User: The target is a bacterial YgiT-type zinc finger domain-containing protein.

Target sequence: MTDQEQCAFCGNTHLTAKTTRYLHQAQGEMLIVEHVPCIECDFCGEQYFDVQVLKQIEADHQAINEHRKQPARFVKVAVDEFRAA

Starting minibinder: SEQVVDITRDGSYTLTNDDGRVVEATLSDDLLTARVPDHRVAMILIPSGRRMSMPVAQSFELISPNTIAIDVDGNRVTAERRDGRFIVRLRRLN

Modelled complex:
């Protein structure tokens, strides 16, 4: 049984299974998904997600955008313009 | 244009398209990693499944049970496991 032995970017061999907040963008809309499982490199922090998890998030986001599913809640996000002082 | 590498031996491989896009692939012990370093995208093929890393979620395709494809900055990157080998493709979309 073989699993990912090294970080794809830094080569570190210490990867830890955890959950994380995941931001998904589709069709110009944003979705925050909490408690998404991933494997994280202990050295550089790069996170790796099972593709079926990512596809489920994609499908859920599409359903939310098409009003076939309700999200758990909504948050307000401030938007600002950069201006040189 | 399209660059293709057919990987049957452990090692590191590099594909470069004519617009300067680079894909780096590594095979070790039946684990293939295909990555786009300048965009921090990685596709990982392991015997038990497939994983990805990317800095902002973006659309990708599961073309078959053993294949992932993603479009990165005008190029399609594909990683595929076939019995005994792996195929990595880098294709310019326009």

Expert: All structures and binding effects here are computed estimates, which only experiments could confirm.

User: The first binder variant combines p.Arg40Gly and p.Ala79Phe. Arg40, in strand 5, lies against target Phe9 and forms a salt bridge with target Glu46, while Ala79, in strand 9, has no stable target contact. What happens?

Expert: It comes out far behind in the prediction, so the starting design remains the reference. No reliable binding pose emerges. Losing arginine's charge and bulk may be responsible, but the phenylalanine could also disturb the binder's fold.

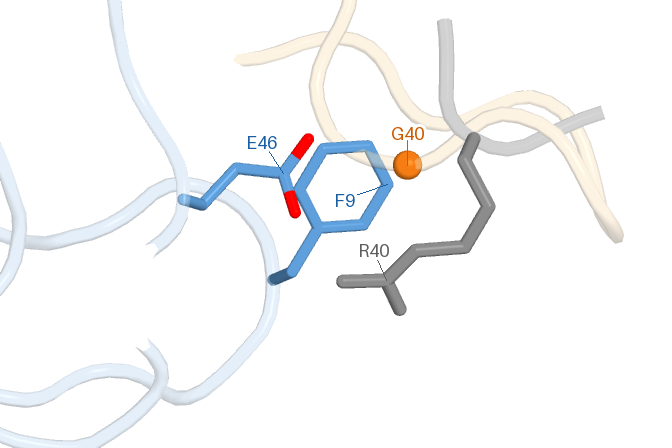
Binder p.Arg40Gly overlaid on the earlier pose, with the old side chain gray, the new residue orange, and target Phe9 and Glu46 blue. Each close-up shows one of several predicted models, with close polar atoms joined by dashes; a bond that most other predictions lack is treated as absent in the text.

User: What about p.Phe60Glu? This loop phenylalanine touches target Val51, Leu54 and Lys55.

Expert: The mutation is predicted to be harmful, and the binder's placement becomes uncertain. That helical patch probably suits a nonpolar ring better than a carboxylate, which is costly to shield from water.

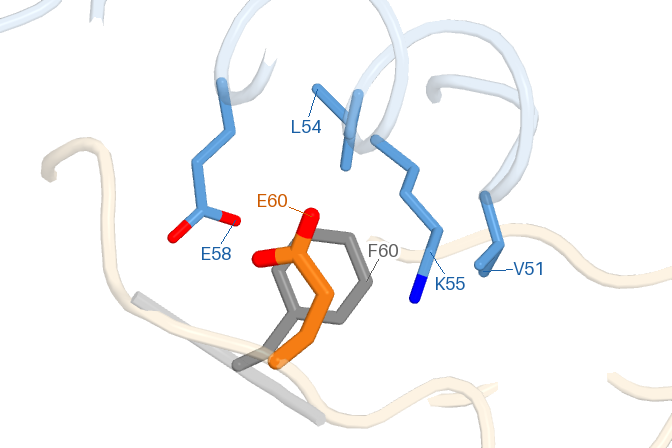
Binder p.Phe60Glu beside target Val51, Leu54, Lys55 and Glu58.

User: And p.Arg51Pro, in strand 6? The arginine hydrogen-bonds to target Gln4 and rests against Ile39, Tyr48 and Phe49.

Expert: The modelled interface deteriorates sharply, leaving no dependable pose. Proline lacks arginine's reach and a backbone NH, so it likely sacrifices contacts and distorts the strand that pairs with the target.

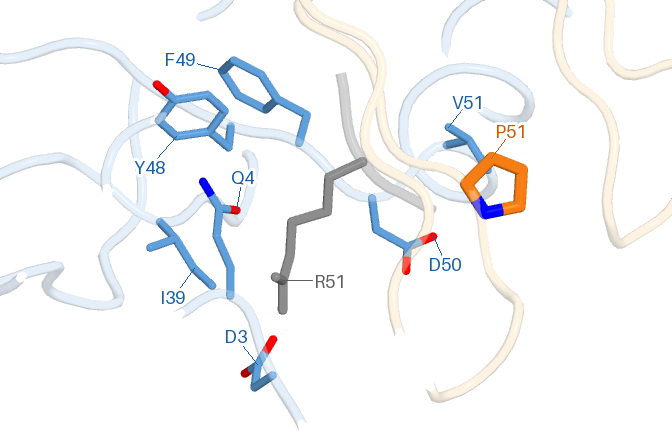
Binder p.Arg51Pro overlaid on the earlier pose, near target Gln4, Ile39, Tyr48 and Phe49.

User: How does p.Leu31Lys with p.Ser53Glu fare? Leu31, in strand 4, touches target Gln4. Ser53, in strand 6, meets target Tyr48 and hydrogen-bonds to Glu46 and the Gln47 backbone.

Expert: By the score it is far inferior, and it cannot be placed with confidence. The new glutamate may repel target Glu46, though the lysine could contribute too.

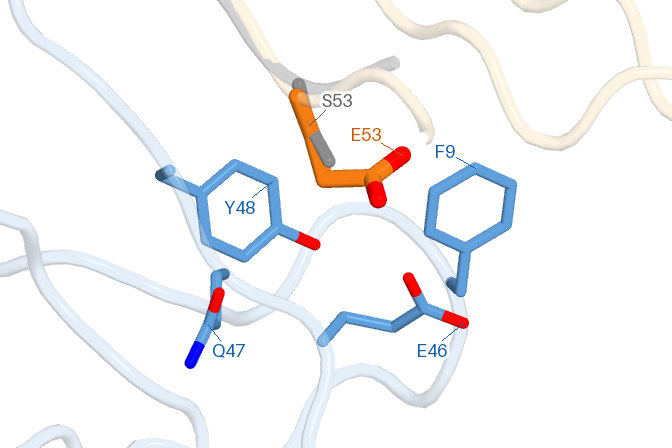
Binder p.Ser53Glu with target Phe9, Glu46, Gln47 and Tyr48.

User: What does p.Ile46Ser do? This strand 5 isoleucine sits against target Asp3.

Expert: It is predicted to strengthen binding, and this variant becomes the reference. Serine hydrogen-bonds to Asp3, although binder Ile44 loses target Gln4 and binder Leu62 loses target Lys55. A hydroxyl is plausibly a better neighbour for a carboxylate than a hydrocarbon is.

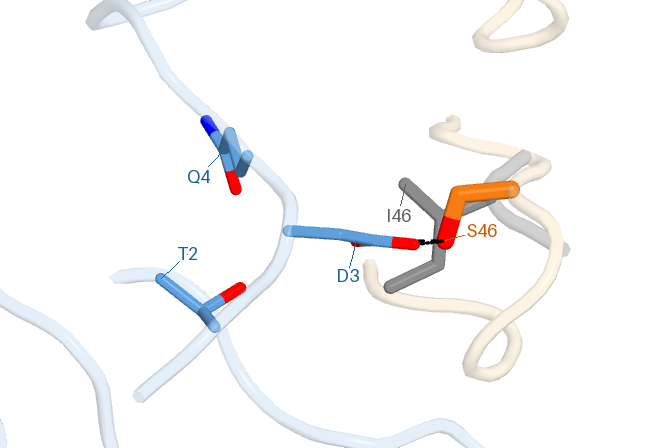
Binder p.Ile46Ser beside target Thr2, Asp3 and Gln4.

User: And p.Ile44Phe with p.Glu61His? Ile44, in strand 5, contacts target Tyr48, and Glu61, in strand 7, only grazes target Lys55.

Expert: The pair is predicted to be very harmful, with no trustworthy pose. Phenylalanine might crowd target Tyr48, but its effect cannot be separated from the histidine's.

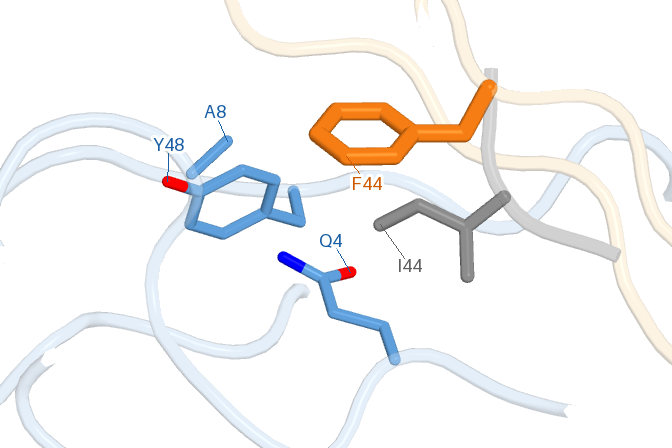
Binder p.Ile44Phe near target Gln4, Ala8 and Tyr48.

User: What about p.Arg50His with p.Ser59His? Arg50, in strand 6, touches target Val51 and pairs with its backbone. Loop residue Ser59 just brushes target Glu58.

Expert: This variant comes out ahead in the prediction, and both mutations enter the reference. The histidines keep their predecessors' contacts, while binder Leu31 gains target Asp3 and binder Met52 gains target Leu54. The binder may settle more snugly, but contacts at the mutated sites do not explain the gain.

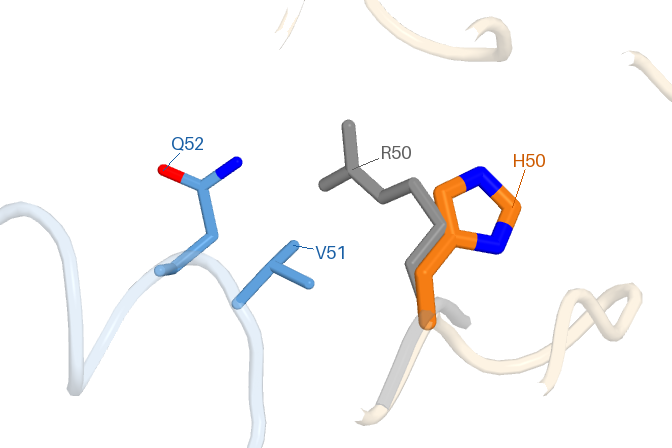
Binder p.Arg50His beside target Val51 and Gln52.

User: Consider p.Leu31Glu with p.Ser53Tyr. Leu31 now touches target Asp3, and Ser53 still meets target Glu46, Gln47 and Tyr48.

Expert: Predicted binding weakens greatly. Glu31 contacts target Gln4. Tyr53 lies against target Phe9, Glu46 and Tyr48, keeping the hydrogen bond to Glu46 but losing the one to the Gln47 backbone. That loss, or an added negative charge near target Asp3, may outweigh the extra packing.

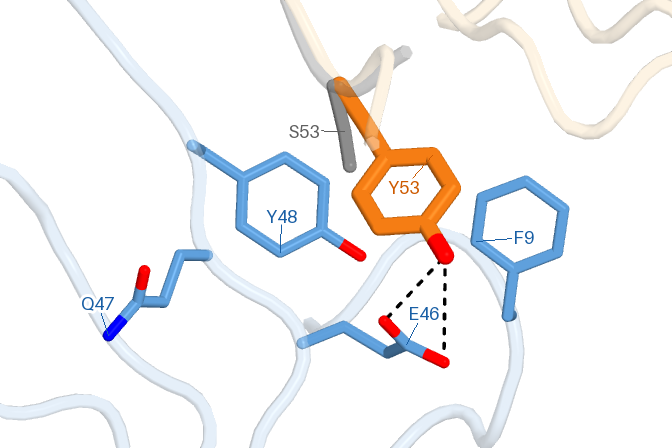
Binder p.Ser53Tyr among target Phe9, Glu46, Gln47 and Tyr48.

User: How about p.Arg51Asn with p.Phe60Leu? Arg51 now hydrogen-bonds to target Thr2 and touches Ile39, Tyr48 and Phe49. Binder Phe60 covers target Val51, Leu54 and Lys55.

Expert: The variant is inferior by the score. Asn51 hydrogen-bonds to target Thr2 and Gln4 but no longer reaches Ile39, and binder Leu60 loses target Val51. The new polar contacts apparently fail to make up for the reduced nonpolar coverage.

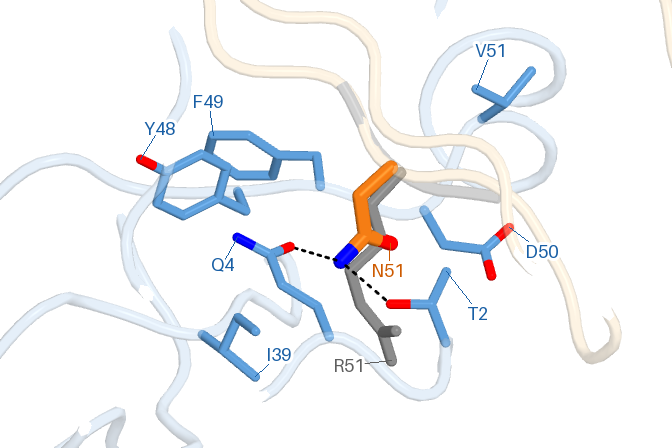
Binder p.Arg51Asn with target Thr2, Gln4, Ile39, Tyr48 and Phe49.

User: What follows from p.Leu31Val with p.His59Arg? Leu31 rests on target Asp3, and His59 skims target Glu58.

Expert: The modelled interface improves, making this the reference. Val31 keeps the Asp3 contact, and Arg59 has no consistent partner. Binder Ile44 regains target Gln4, and binder Pro47 reaches Asp3. Valine's preference for strands might help, as might positive charge near an acidic target surface, but neither mutation is isolated.

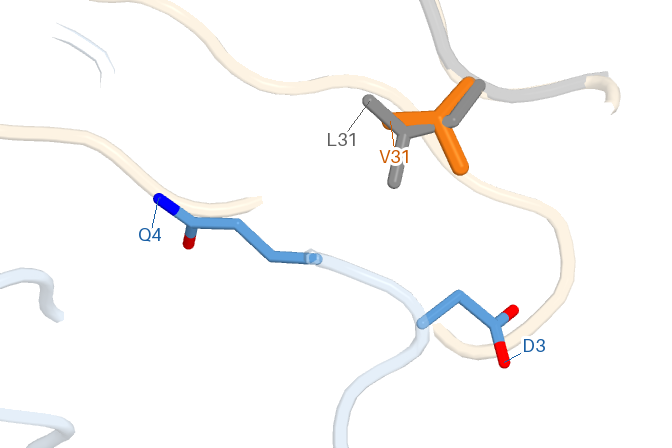
Binder p.Leu31Val beside target Asp3 and Gln4.

User: And p.Met52Gln with p.Ser53Met, both in strand 6? Met52 pairs with the backbone of target Phe49 and touches Val51 and Leu54. Binder Ser53 hydrogen-bonds to target Glu46 and Gln47.

Expert: Together they fall far behind in the prediction. Gln52 makes only glancing contacts and loses the backbone pairing, while Met53 finds no steady partner. Putting a polar group on a nonpolar patch and removing the neighbouring hydroxyl probably loosens this strand from the target.

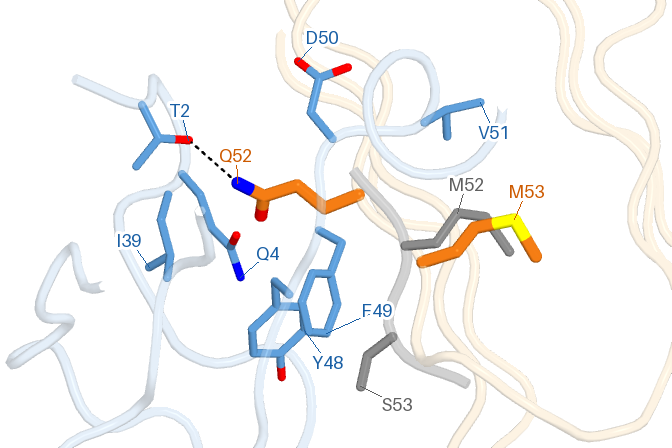
Binder p.Met52Gln and p.Ser53Met with target Tyr48, Phe49 and Val51.

User: What if p.Arg40Gly accompanies p.Ser53Val? Both original residues engage target Glu46, with Arg40 also touching target Phe9.

Expert: This is predicted to weaken binding. Gly40 hardly reaches Phe9 and forms no salt bridge. Val53 touches target Phe9, Glu46 and Tyr48 without serine's hydrogen bonds. Depriving Glu46 of both polar partners is a likely cost.

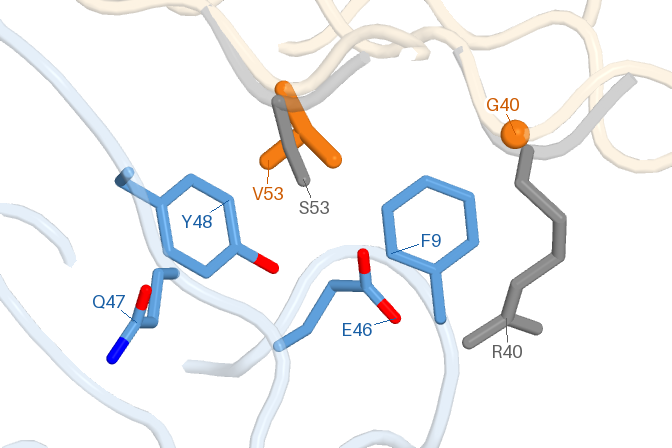
Binder p.Ser53Val and p.Arg40Gly near target Phe9, Glu46, Gln47 and Tyr48.

User: How does p.Met52Leu with p.Leu62Lys compare? Met52 contacts target Val51 and Leu54, and binder Leu62, in strand 7, also touches that valine.

Expert: The score places it behind the reference. Leu52 retains the backbone pairing and target Leu54, but binder positions 52, 60 and 62 all lose their hold on target Val51. Although binder Ile68 picks up that contact, the nonpolar cluster seems less complete.

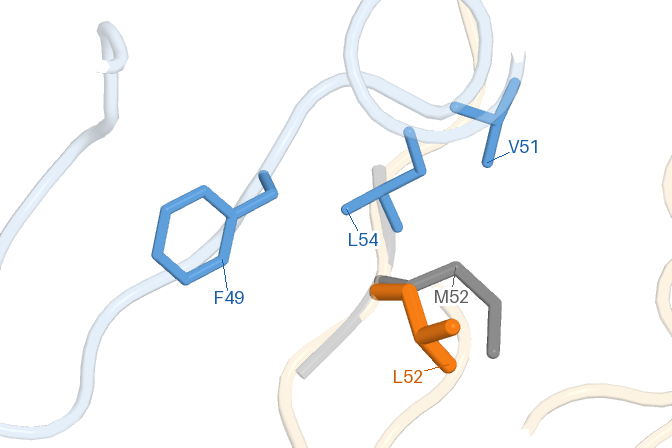
Binder p.Met52Leu beside target Phe49, Val51 and Leu54.

User: What about p.Ser48Ala? This loop serine hydrogen-bonds to target Asp3 through both backbone and side chain.

Expert: It is predicted to be harmless, scoring about the same, and the reference keeps serine. Alanine preserves the backbone bond and touches Asp3. Binder Ser46 now hydrogen-bonds to that aspartate again, perhaps compensating for the missing hydroxyl.

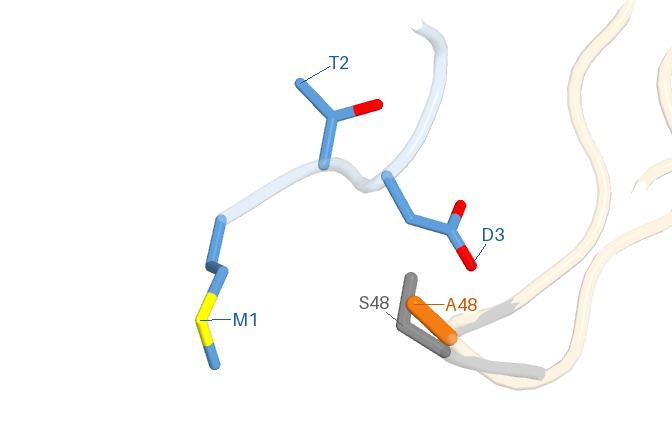
Binder p.Ser48Ala with target Met1, Thr2 and Asp3.

User: And p.Arg40Tyr with p.His50Trp? Arg40 engages target Phe9 and Glu46, while binder His50 pairs with target Val51.

Expert: The modelled interface deteriorates severely. Trp50 keeps histidine's contacts, but Tyr40 only skims target Phe9 and Glu46. The lost salt bridge is a plausible cause, despite a new one between binder Arg51 and target Asp50, though tryptophan's bulk may also matter.

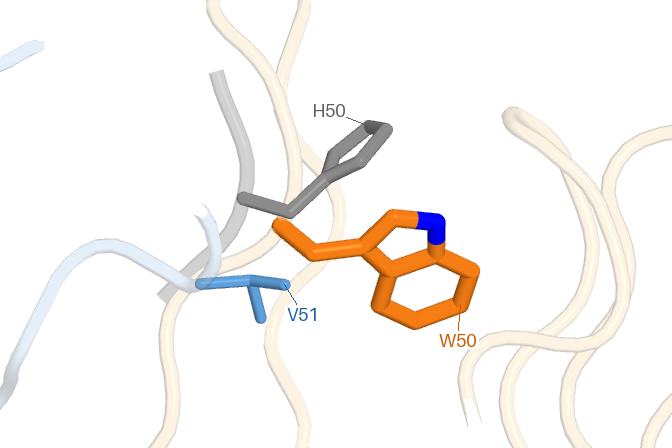
Binder p.His50Trp beside target Val51.

User: What does p.Thr33Trp with p.Arg40His give? Thr33, in strand 4, scarcely contacts target Ala8, and Arg40 has its salt bridge to target Glu46.

Expert: The combination is predicted to be harmful. Trp33 spreads over target Gln4, Gln6 and Ala8 and hydrogen-bonds to the Gln6 backbone. Binder His40 touches target Phe9 and hydrogen-bonds to Glu46. Histidine is mostly neutral, so these contacts may not repay the lost charge pairing.

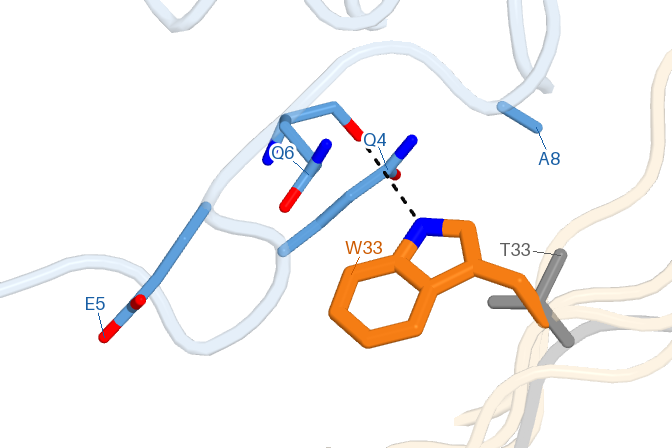
Binder p.Thr33Trp near target Gln4, Glu5, Gln6 and Ala8.

User: Which design ranks highest overall?

Expert: The reference carrying p.Leu31Val, p.Ile46Ser, p.Arg50His and p.Ser59Arg relative to the start. It is far superior to the starting design by the score, and its interface is confidently predicted.

Its sequence: SEQVVDITRDGSYTLTNDDGRVVEATLSDDVLTARVPDHRVAMILSPSGHRMSMPVAQRFELISPNTIAIDVDGNRVTAERRDGRFIVRLRRLN

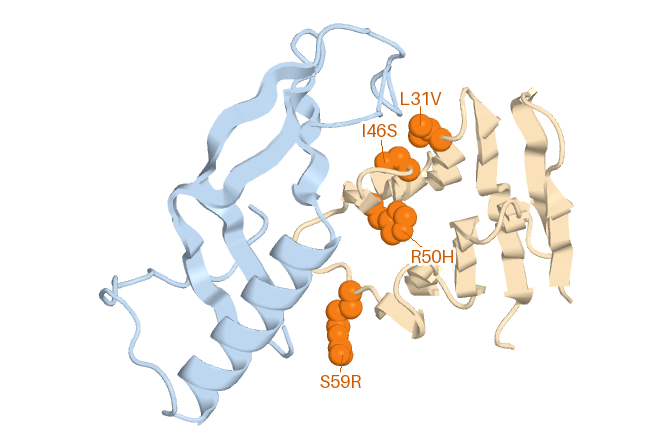
The final complex, with the target pale blue, the binder pale orange and side chains that differ from the start as orange spheres.

User: What does this target want from a binder?

Expert: The predictions favor a strand whose backbone at binder positions 50 and 52 pairs with target Val51 and Phe49. Between them, a long side chain such as binder Arg51 spans target Ile39, Tyr48 and Phe49. Nonpolar binder residues Met52, Phe60 and Leu62 cover the target helix around Val51 and Leu54.

At target Glu46, they favor a positive charge at binder position 40 and a small hydroxyl at 53, although both were only changed alongside other mutations. Near target Asp3, serine beats isoleucine at binder position 46, valine fits at 31, and the hydroxyl at 48 appears dispensable.

They argue against proline in the pairing strand, charged or polar groups in the nonpolar cluster and, less certainly, acids facing target Asp3 or Glu46 and aromatic bulk at binder positions 44 and 53. Extra contacts elsewhere are not predicted to rescue variants that give up the salt bridge to target Glu46 or the packing around target Val51.